A lone tryptophan sits among tyrosines and charged side chains at this site on a DUF1653 domain-containing protein, the target of a 122-residue nanobody. All structures and outcomes here are computed, and none has been measured.

Target: MNKIPNGIYEHYKGKQYEVLGIVHHSETVEPLVLYKALYEIPQFGKDSLWVRPLKIFTENVMVNGKETPRFKFVRKK

Starting nanobody: QVQLQESGGGLVQAGGSLRLSCAVSGSVSGISRMGWYRQAPGKQREFVASINSGGSTDYRDSVKGRFTISRDNAKNTVYLQMNSLKPEDTAVYYCNADKDSDYLPPIIERYWGQGTQVTVSS

This is the structural model for those sequences.
């Protein structure tokens, strides 16, 4: 569905993000996850904000031959 | 990075079959979706089939029932079995894979092979 809990998520590569909510693309109405990097990224600074289609955010990927969540819910903030 | 190499294309008579293979190498951790697109001369590249990490498939309507996509996760290889081929299927077929970049934050990157020619004669 279009609902995931807000809070702290861990990408399969180990970095953490805070999901702040679901937004919608104004032209396509596609649901996008709004999330914040919890680390500094040289070109984007601290606390950079990102969007990613909900379908992509929540799908699994292959890591070492194993189906693995792209982002795993860790805890509420 | 990720390299994709297609094989299995060729010339075949209408009604015949071909099986395309696409081997993926390099930094393959994080691949989510693989698929096939095709491009005939003078036309835009069009979707043919895709398969996600869990094995769920999607097909262009005009190939449904004739083409079957599958993947071998141990070999990092995707296949396209093409049956009941028609002249309209003539195109360069491109394999693709979606993967999160190694950069931070991870963004999805789409990788393409160089393509393999499929020619269906009447």
């Amino acid at each position: 569905m279009n609902k995931i809990p807000n809070g702290i998520y861990e990408h399969y590569k180990g970095k953490q993000y805070e999901v702040l909510g679901i937004v919608h693309h104004s032209e396509t109405v596609e649901p996008l996850v709004l999330y914040k990097a919890l680390y500094e990224i040289p070109q984007f600074g601290k606390d950079s904000l990102w969007v990613r289609p909900l379908k992509i955010f929540t799908e699994n990927v292959m890591v070492n031959g194993k189906e693995t969540p792209r982002f795993k819910f860790v805890r509420k903030k | 990075q990720v390299q994709l190499q297609e094989s299995g294309g060729g010339l075949v008579q209408a009604g015949g079959s071909l099986r395309l293979s696409c081997a993926v190498s390099g930094s393959v951790s994080g691949i989510s979706r693989m698929g096939w697109y095709r491009q005939a001369p003078g036309k835009q590249r069009e979707f043919v089939a895709s398969i996600n990490s869990g094995g769920s498939t999607d097909y262009r309507d005009s190939v449904k029932g004739r083409f079957t996509i599958s993947r071998d996760n141990a070999k990092n290889t995707v296949y396209l079995q093409m049956n009941s081929l028609k002249p309209e299927d003539t195109a360069v077929y491109y394999c693709n894979a979606d993967k999160d970049s190694d950069y931070l934050p991870p963004i999805i990157e789409r990788y393409w092979g160089q393509g393999t020619q499929v020619t269906v004669s009447s």

Numbering is sequential along each chain, not by an antibody scheme. The nanobody binder starts with its CDR1 and CDR2 loops beside the target strand bearing N60, V61 and M62, while CDR3 stretches across the target's H11, K13, W50 and R52. Each design makes one mutation in the best design so far and is compared with it.

## Design 1: P106→S

Problem: What happens when P106, in the binder's CDR3, becomes serine?

Solution: The modelled interface deteriorates, so proline stays. Serine keeps the backbone hydrogen bond to the target's R52 but trades packing on H11 for packing on W50. Among other shifts, the binder's D100 loses its salt bridge to R52. The rigid proline ring may help hold the loop in place.

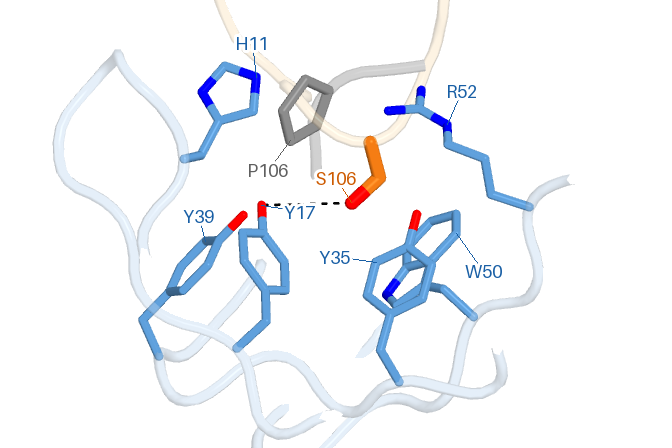
P106→S, with the old side chain gray, the new one orange and target residues, including H11, W50 and R52, blue. Here and below, any dashes link polar atoms that lie close in one sampled model; the text goes by what most predictions agree on, which may be fewer bonds.

## Design 2: S53→V

Problem: How does valine compare with serine at position 53 of CDR2?

Solution: The modelled interface improves, and V53 is carried forward. Serine hydrogen-bonded to the target's E67 and N60 backbone while resting against V61 and M62. Valine packs against all of them. A compact nonpolar group probably suits this partly hydrophobic patch well enough to outweigh the lost hydrogen bonds, which include one from the binder's G54 to E67.

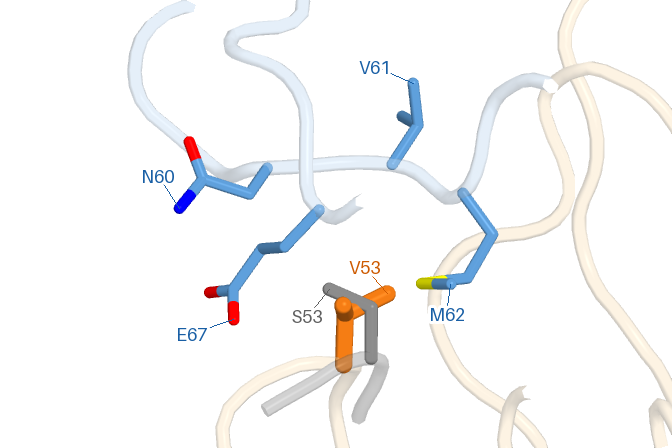
S53→V beside the target's N60, V61, M62 and E67.

## Design 3: P106→S

Problem: With V53 in place, what does P106→S do?

Solution: Again the modelled interface deteriorates, and proline is kept. Serine leaves the target's H11, lies against W50 and hydrogen-bonds to Y35 and, through its backbone, to R52. Meanwhile the binder's D100 loses its bonds to H11 and R52, though it gains one to Y12. The new bonds apparently cannot make up for a disturbed loop.

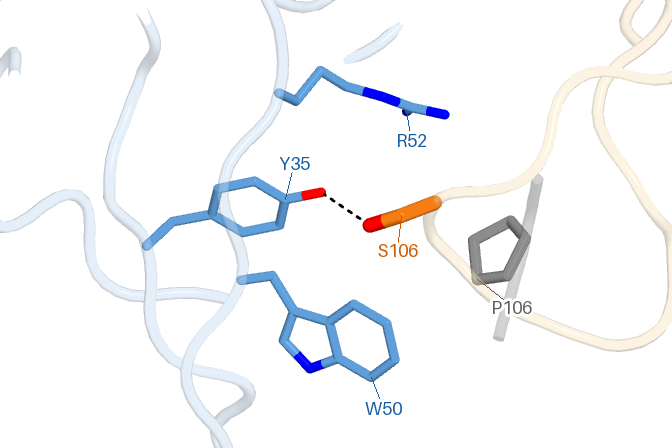
P106→S near the target's Y35, W50 and R52, with the old binder laid onto the new pose.

## Design 4: S29→I

Problem: What follows from putting isoleucine in place of S29 in CDR1?

Solution: The mutation makes the modelled interface deteriorate and is dropped. Serine only grazes the target's Y12, M62 and V63, whereas isoleucine packs on V63. That looks like a sensible hydrophobic pairing, so the contacts do not explain the result.

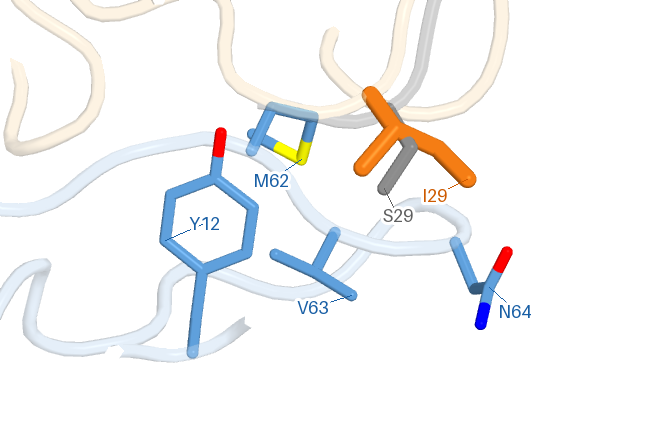
S29→I near the target's Y12, M62 and V63.

## Design 5: I108→V

Problem: Does shortening CDR3's I108 to valine matter?

Solution: The modelled interface is essentially unchanged, and isoleucine stays. It packs on I56, in a target helix, which the shorter valine only brushes. The binder's D100 also loses its salt bridge to the target's R52, while hydrogen bonds form from D100 to Y12 and from the binder's P106 backbone to R52. These shifts may roughly cancel.

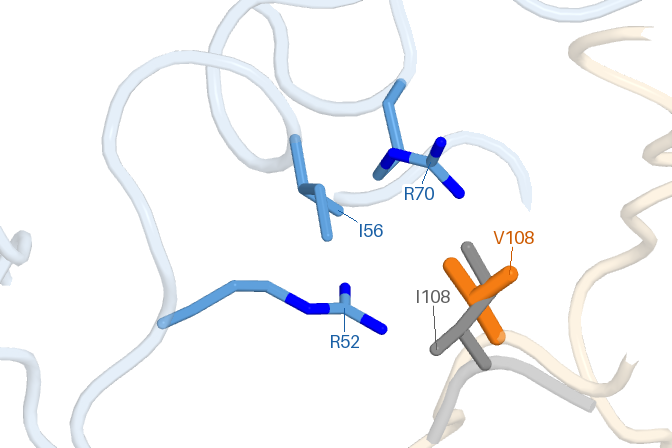
I108→V beside the target's R52, I56 and R70.

## Design 6: D100→T

Problem: What is the effect of threonine in place of D100 in CDR3?

Solution: The modelled interface deteriorates sharply, so aspartate remains. D100 forms salt bridges with the target's R52 and R70, hydrogen-bonds to H11 and packs on Y12 and R70. The threonine variant cannot be placed reliably on the target. A neutral hydroxyl is probably no substitute for a negative charge between arginines.

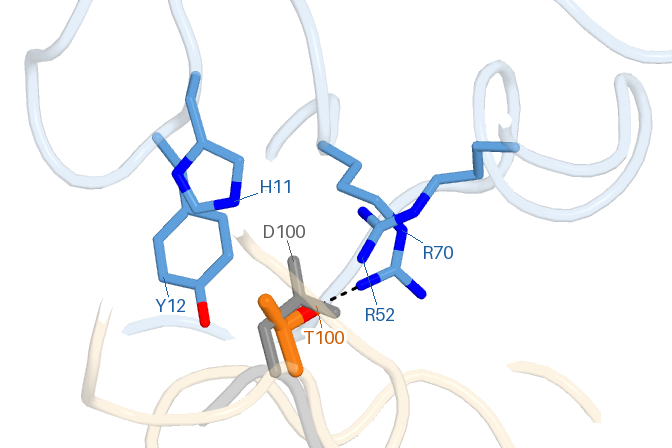
D100→T with the target's H11, Y12, R52 and R70.

## Design 7: P105→Y

Problem: How does the design fare with tyrosine replacing P105 in CDR3?

Solution: With tyrosine the modelled interface deteriorates, and P105 is retained. Proline sits against the target's I41 and W50, and tyrosine keeps those contacts and reaches F44 too. Elsewhere contacts rearrange, with the binder's D100 losing its salt bridge to R52 and its L104 leaving the target's K15. Extra aromatic surface may not repay a change in loop shape.

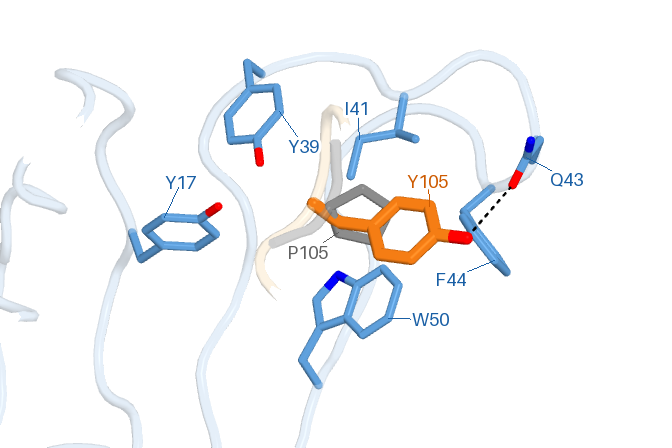
P105→Y among the target's I41, F44 and W50.

## Design 8: D100→L

Problem: What if D100 becomes leucine?

Solution: A steep deterioration of the modelled interface follows, and the mutation is discarded. The prediction finds no dependable pose. Leucine branches much as aspartate does, but can neither pair with the target's R52 and R70 nor hydrogen-bond to H11, which suggests that shape alone is insufficient.

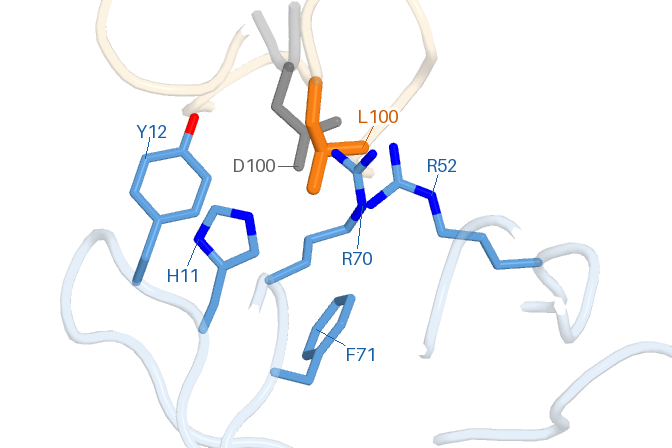
D100→L laid onto the earlier design's pose, near the target's H11, Y12, R52 and R70.

## Design 9: L104→E

Problem: What comes of exchanging L104 in CDR3 for glutamate?

Solution: This time the modelled interface improves, and E104 joins V53 in the best design so far. Leucine lay against the target's K15 and Y39. Glutamate still packs on Y39, but adds hydrogen bonds to Y17 and Y39 and a salt bridge to K13. Tyrosine hydroxyls and a lysine plausibly suit a carboxylate better than a hydrocarbon.

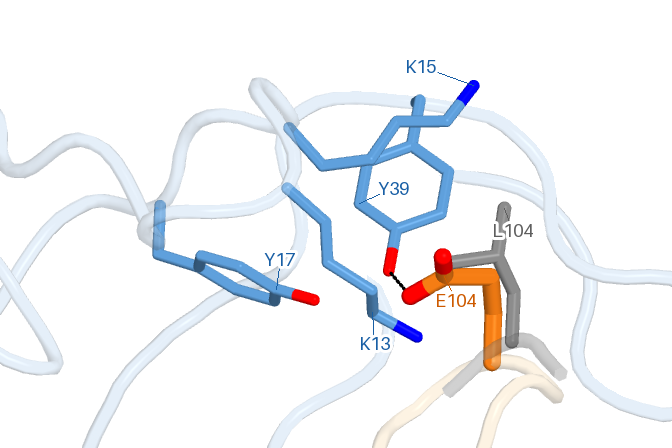
L104→E with the target's K13, K15, Y17 and Y39.

## Design 10: I107→L

Problem: Does it matter if CDR3's I107 becomes its isomer, leucine?

Solution: It does: the modelled interface deteriorates, so I107 stays. Either side chain only skims the target's R52. Although hydrogen bonds form elsewhere, the binder's E104 loses its links to the target's K13 and Y17, and its D100 loses the salt bridge to R52. Isoleucine may act indirectly, by shaping the loop.

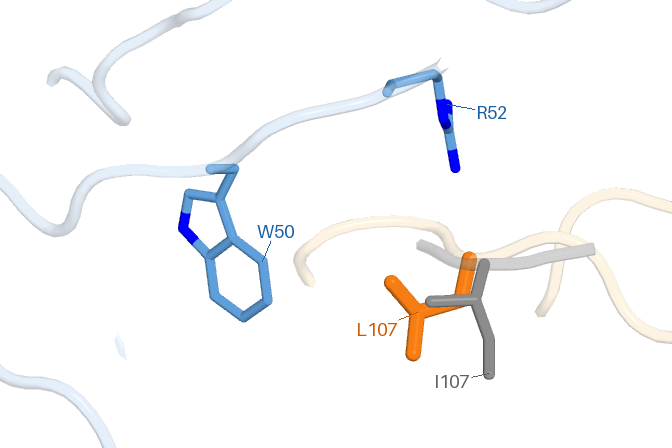
I107→L near the target's W50 and R52.

## Design 11: D100→I

Problem: With E104 now present, how does isoleucine do at position 100?

Solution: The modelled interface deteriorates severely, and D100 is kept. As with threonine and leucine, no trustworthy pose emerges. Each replacement removes the carboxylate that engages the target's H11, R52 and R70, making that loss the likely common cause.

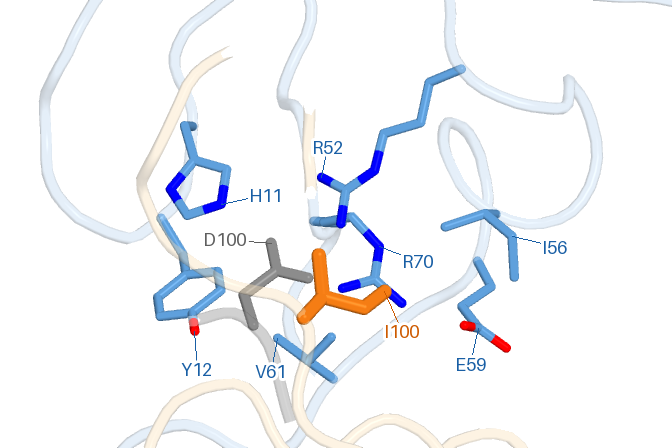
D100→I laid onto the earlier design's pose, near the target's H11, Y12, R52 and R70.

## Design 12: V28→W

Problem: What does tryptophan do in place of V28 in CDR1?

Solution: It leads the modelled interface to deteriorate and is not adopted. Valine hardly reaches the target's M62, while tryptophan packs on it. In CDR3, the binder's D100 stops packing on R70, and the salt bridge to the target's K13 passes from E104 to D102, which loses its backbone bond there. The bulky ring may shift how the whole binder sits.

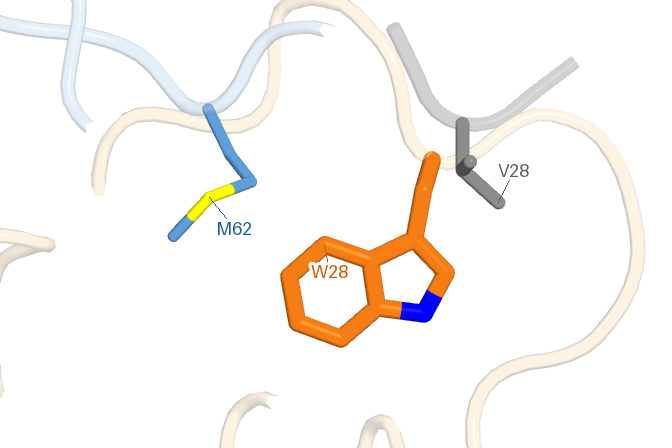
V28→W beside the target's M62.

## Design 13: G30→D

Problem: What happens when G30 in CDR1 becomes aspartate?

Solution: The modelled interface deteriorates drastically, so glycine remains. G30 hydrogen-bonds backbone to backbone with the target's M62, and the aspartate variant yields no convincing pose. Glycine may permit a close approach or backbone bend that a charged side chain prevents.

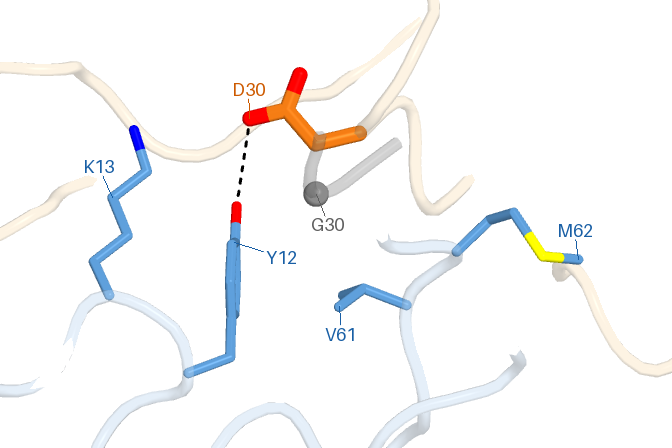
G30→D with the target's Y12, K13, V61 and M62.

## Design 14: I108→L

Problem: How does leucine compare with isoleucine at position 108?

Solution: Leucine improves the modelled interface and is carried forward with V53 and E104. Both side chains pack on the target's I56, so the contacts do not account for the gain. Leucine's different branching may fit the helix more comfortably.

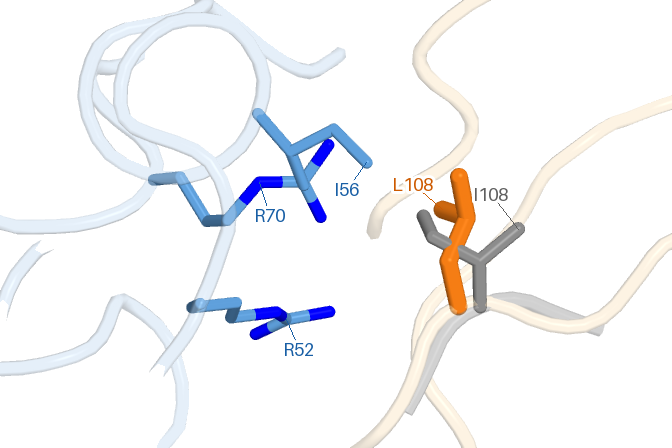
I108→L beside the target's R52, I56 and R70.

## Design 15: S29→I

Problem: What does S29→I do now that E104 and L108 are present?

Solution: The modelled interface holds about level, and serine stays. Isoleucine packs on the target's Y12 as well as V63, both of which serine only grazes. The Y12 contact might offset the earlier penalty, but this packing brings no predicted gain in either background.

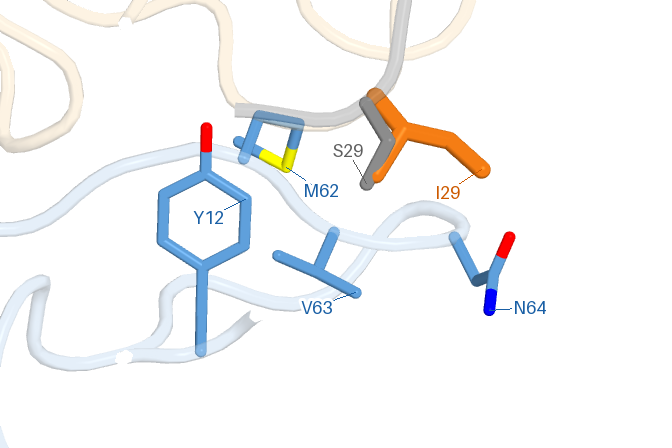
S29→I near the target's Y12, M62 and V63.

## Design 16: S32→G

Problem: What is the result of trimming S32 in CDR1 to glycine?

Solution: Little changes in the modelled interface, and S32 is retained. Serine rests against the target's E59 and hydrogen-bonds to it, while glycine merely brushes N60 and V61. The bond to E59 therefore seems to contribute little.

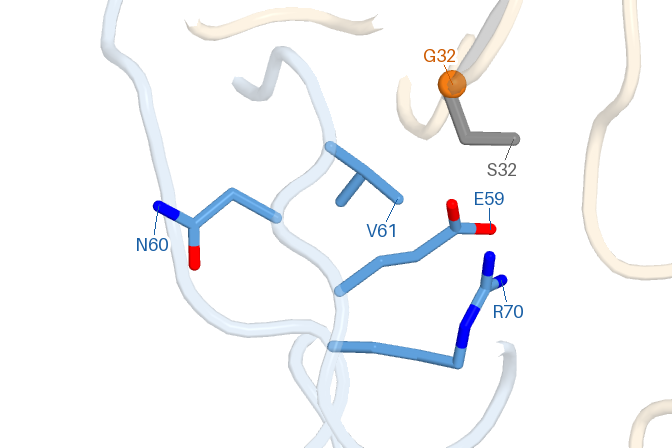
S32→G near the target's E59, N60 and V61.

## Design 17: V53→Y

Problem: How does tyrosine fare in place of V53 in CDR2?

Solution: The modelled interface deteriorates, leaving valine in place. Tyrosine keeps the packing on the target's M62 but gives up N60, V61 and E67. The binder's S32 picks up contacts with V61 and R70, while its L108 comes away from the target's I56. The ring is probably too large for a patch that valine fits.

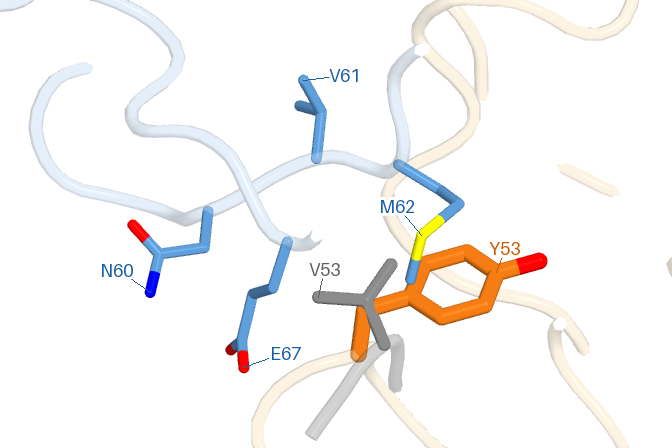
V53→Y with the target's N60, V61, M62 and E67.

## Design 18: P105→H

Problem: What happens with histidine at position 105 of CDR3?

Solution: The modelled interface deteriorates greatly, so proline stays. Histidine keeps the packing on the target's I41 and W50, adds Y17 and Y35, and hydrogen-bonds to Y35. However, the binder's E104 loses its hydrogen bond to Y39, and its D100 no longer packs on R70. As with tyrosine, losing proline's constraint may unsettle the neighbours, though the contacts do not explain the size of the drop.

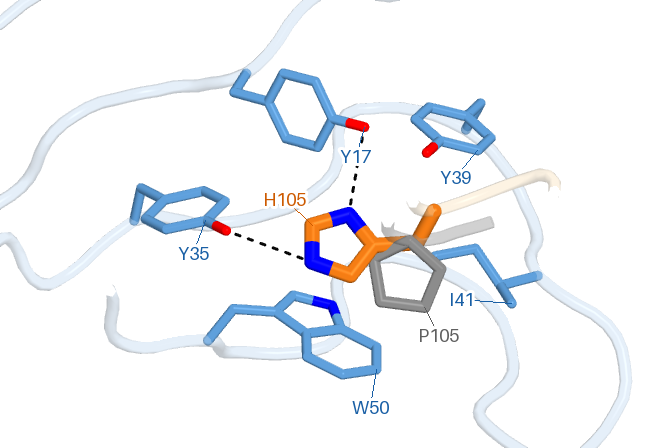
P105→H among the target's Y17, Y35, I41 and W50.

## What this target wants

The best design overall carries S53→V, L104→E and I108→L. Its modelled interface improves greatly on the start and is predicted with confidence.

Final nanobody: QVQLQESGGGLVQAGGSLRLSCAVSGSVSGISRMGWYRQAPGKQREFVASINVGGSTDYRDSVKGRFTISRDNAKNTVYLQMNSLKPEDTAVYYCNADKDSDYEPPILERYWGQGTQVTVSS

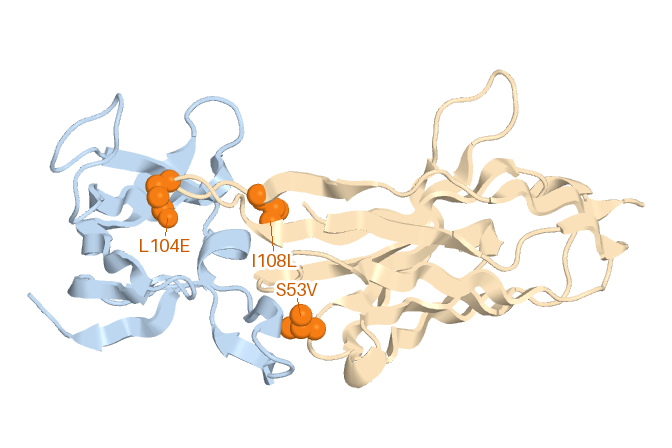
The final complex, with the target pale blue, the binder pale orange and side chains that differ from the start as orange spheres.

In CDR3, the predictions favor aspartate at 100, facing the target's H11, R52 and R70, and prolines at 105 and 106, against I41, W50 and H11. They prefer glutamate at 104, which in the final model keeps its contacts with the target's Y39 but not those with K13 and Y17. Isoleucine suits 107, and leucine suits 108, against the target's I56.

Along the target's M62 strand, the predictions favor glycine at binder position 30, whose backbone pairs with M62 as that of the binder's I31 does, and a compact hydrophobic residue such as valine at 53. They argue against removing the charge at 100, putting aspartate at 30, replacing either proline, or placing large aromatics at 28 or 53. Here, added contacts help little if they come with a disturbed fit elsewhere.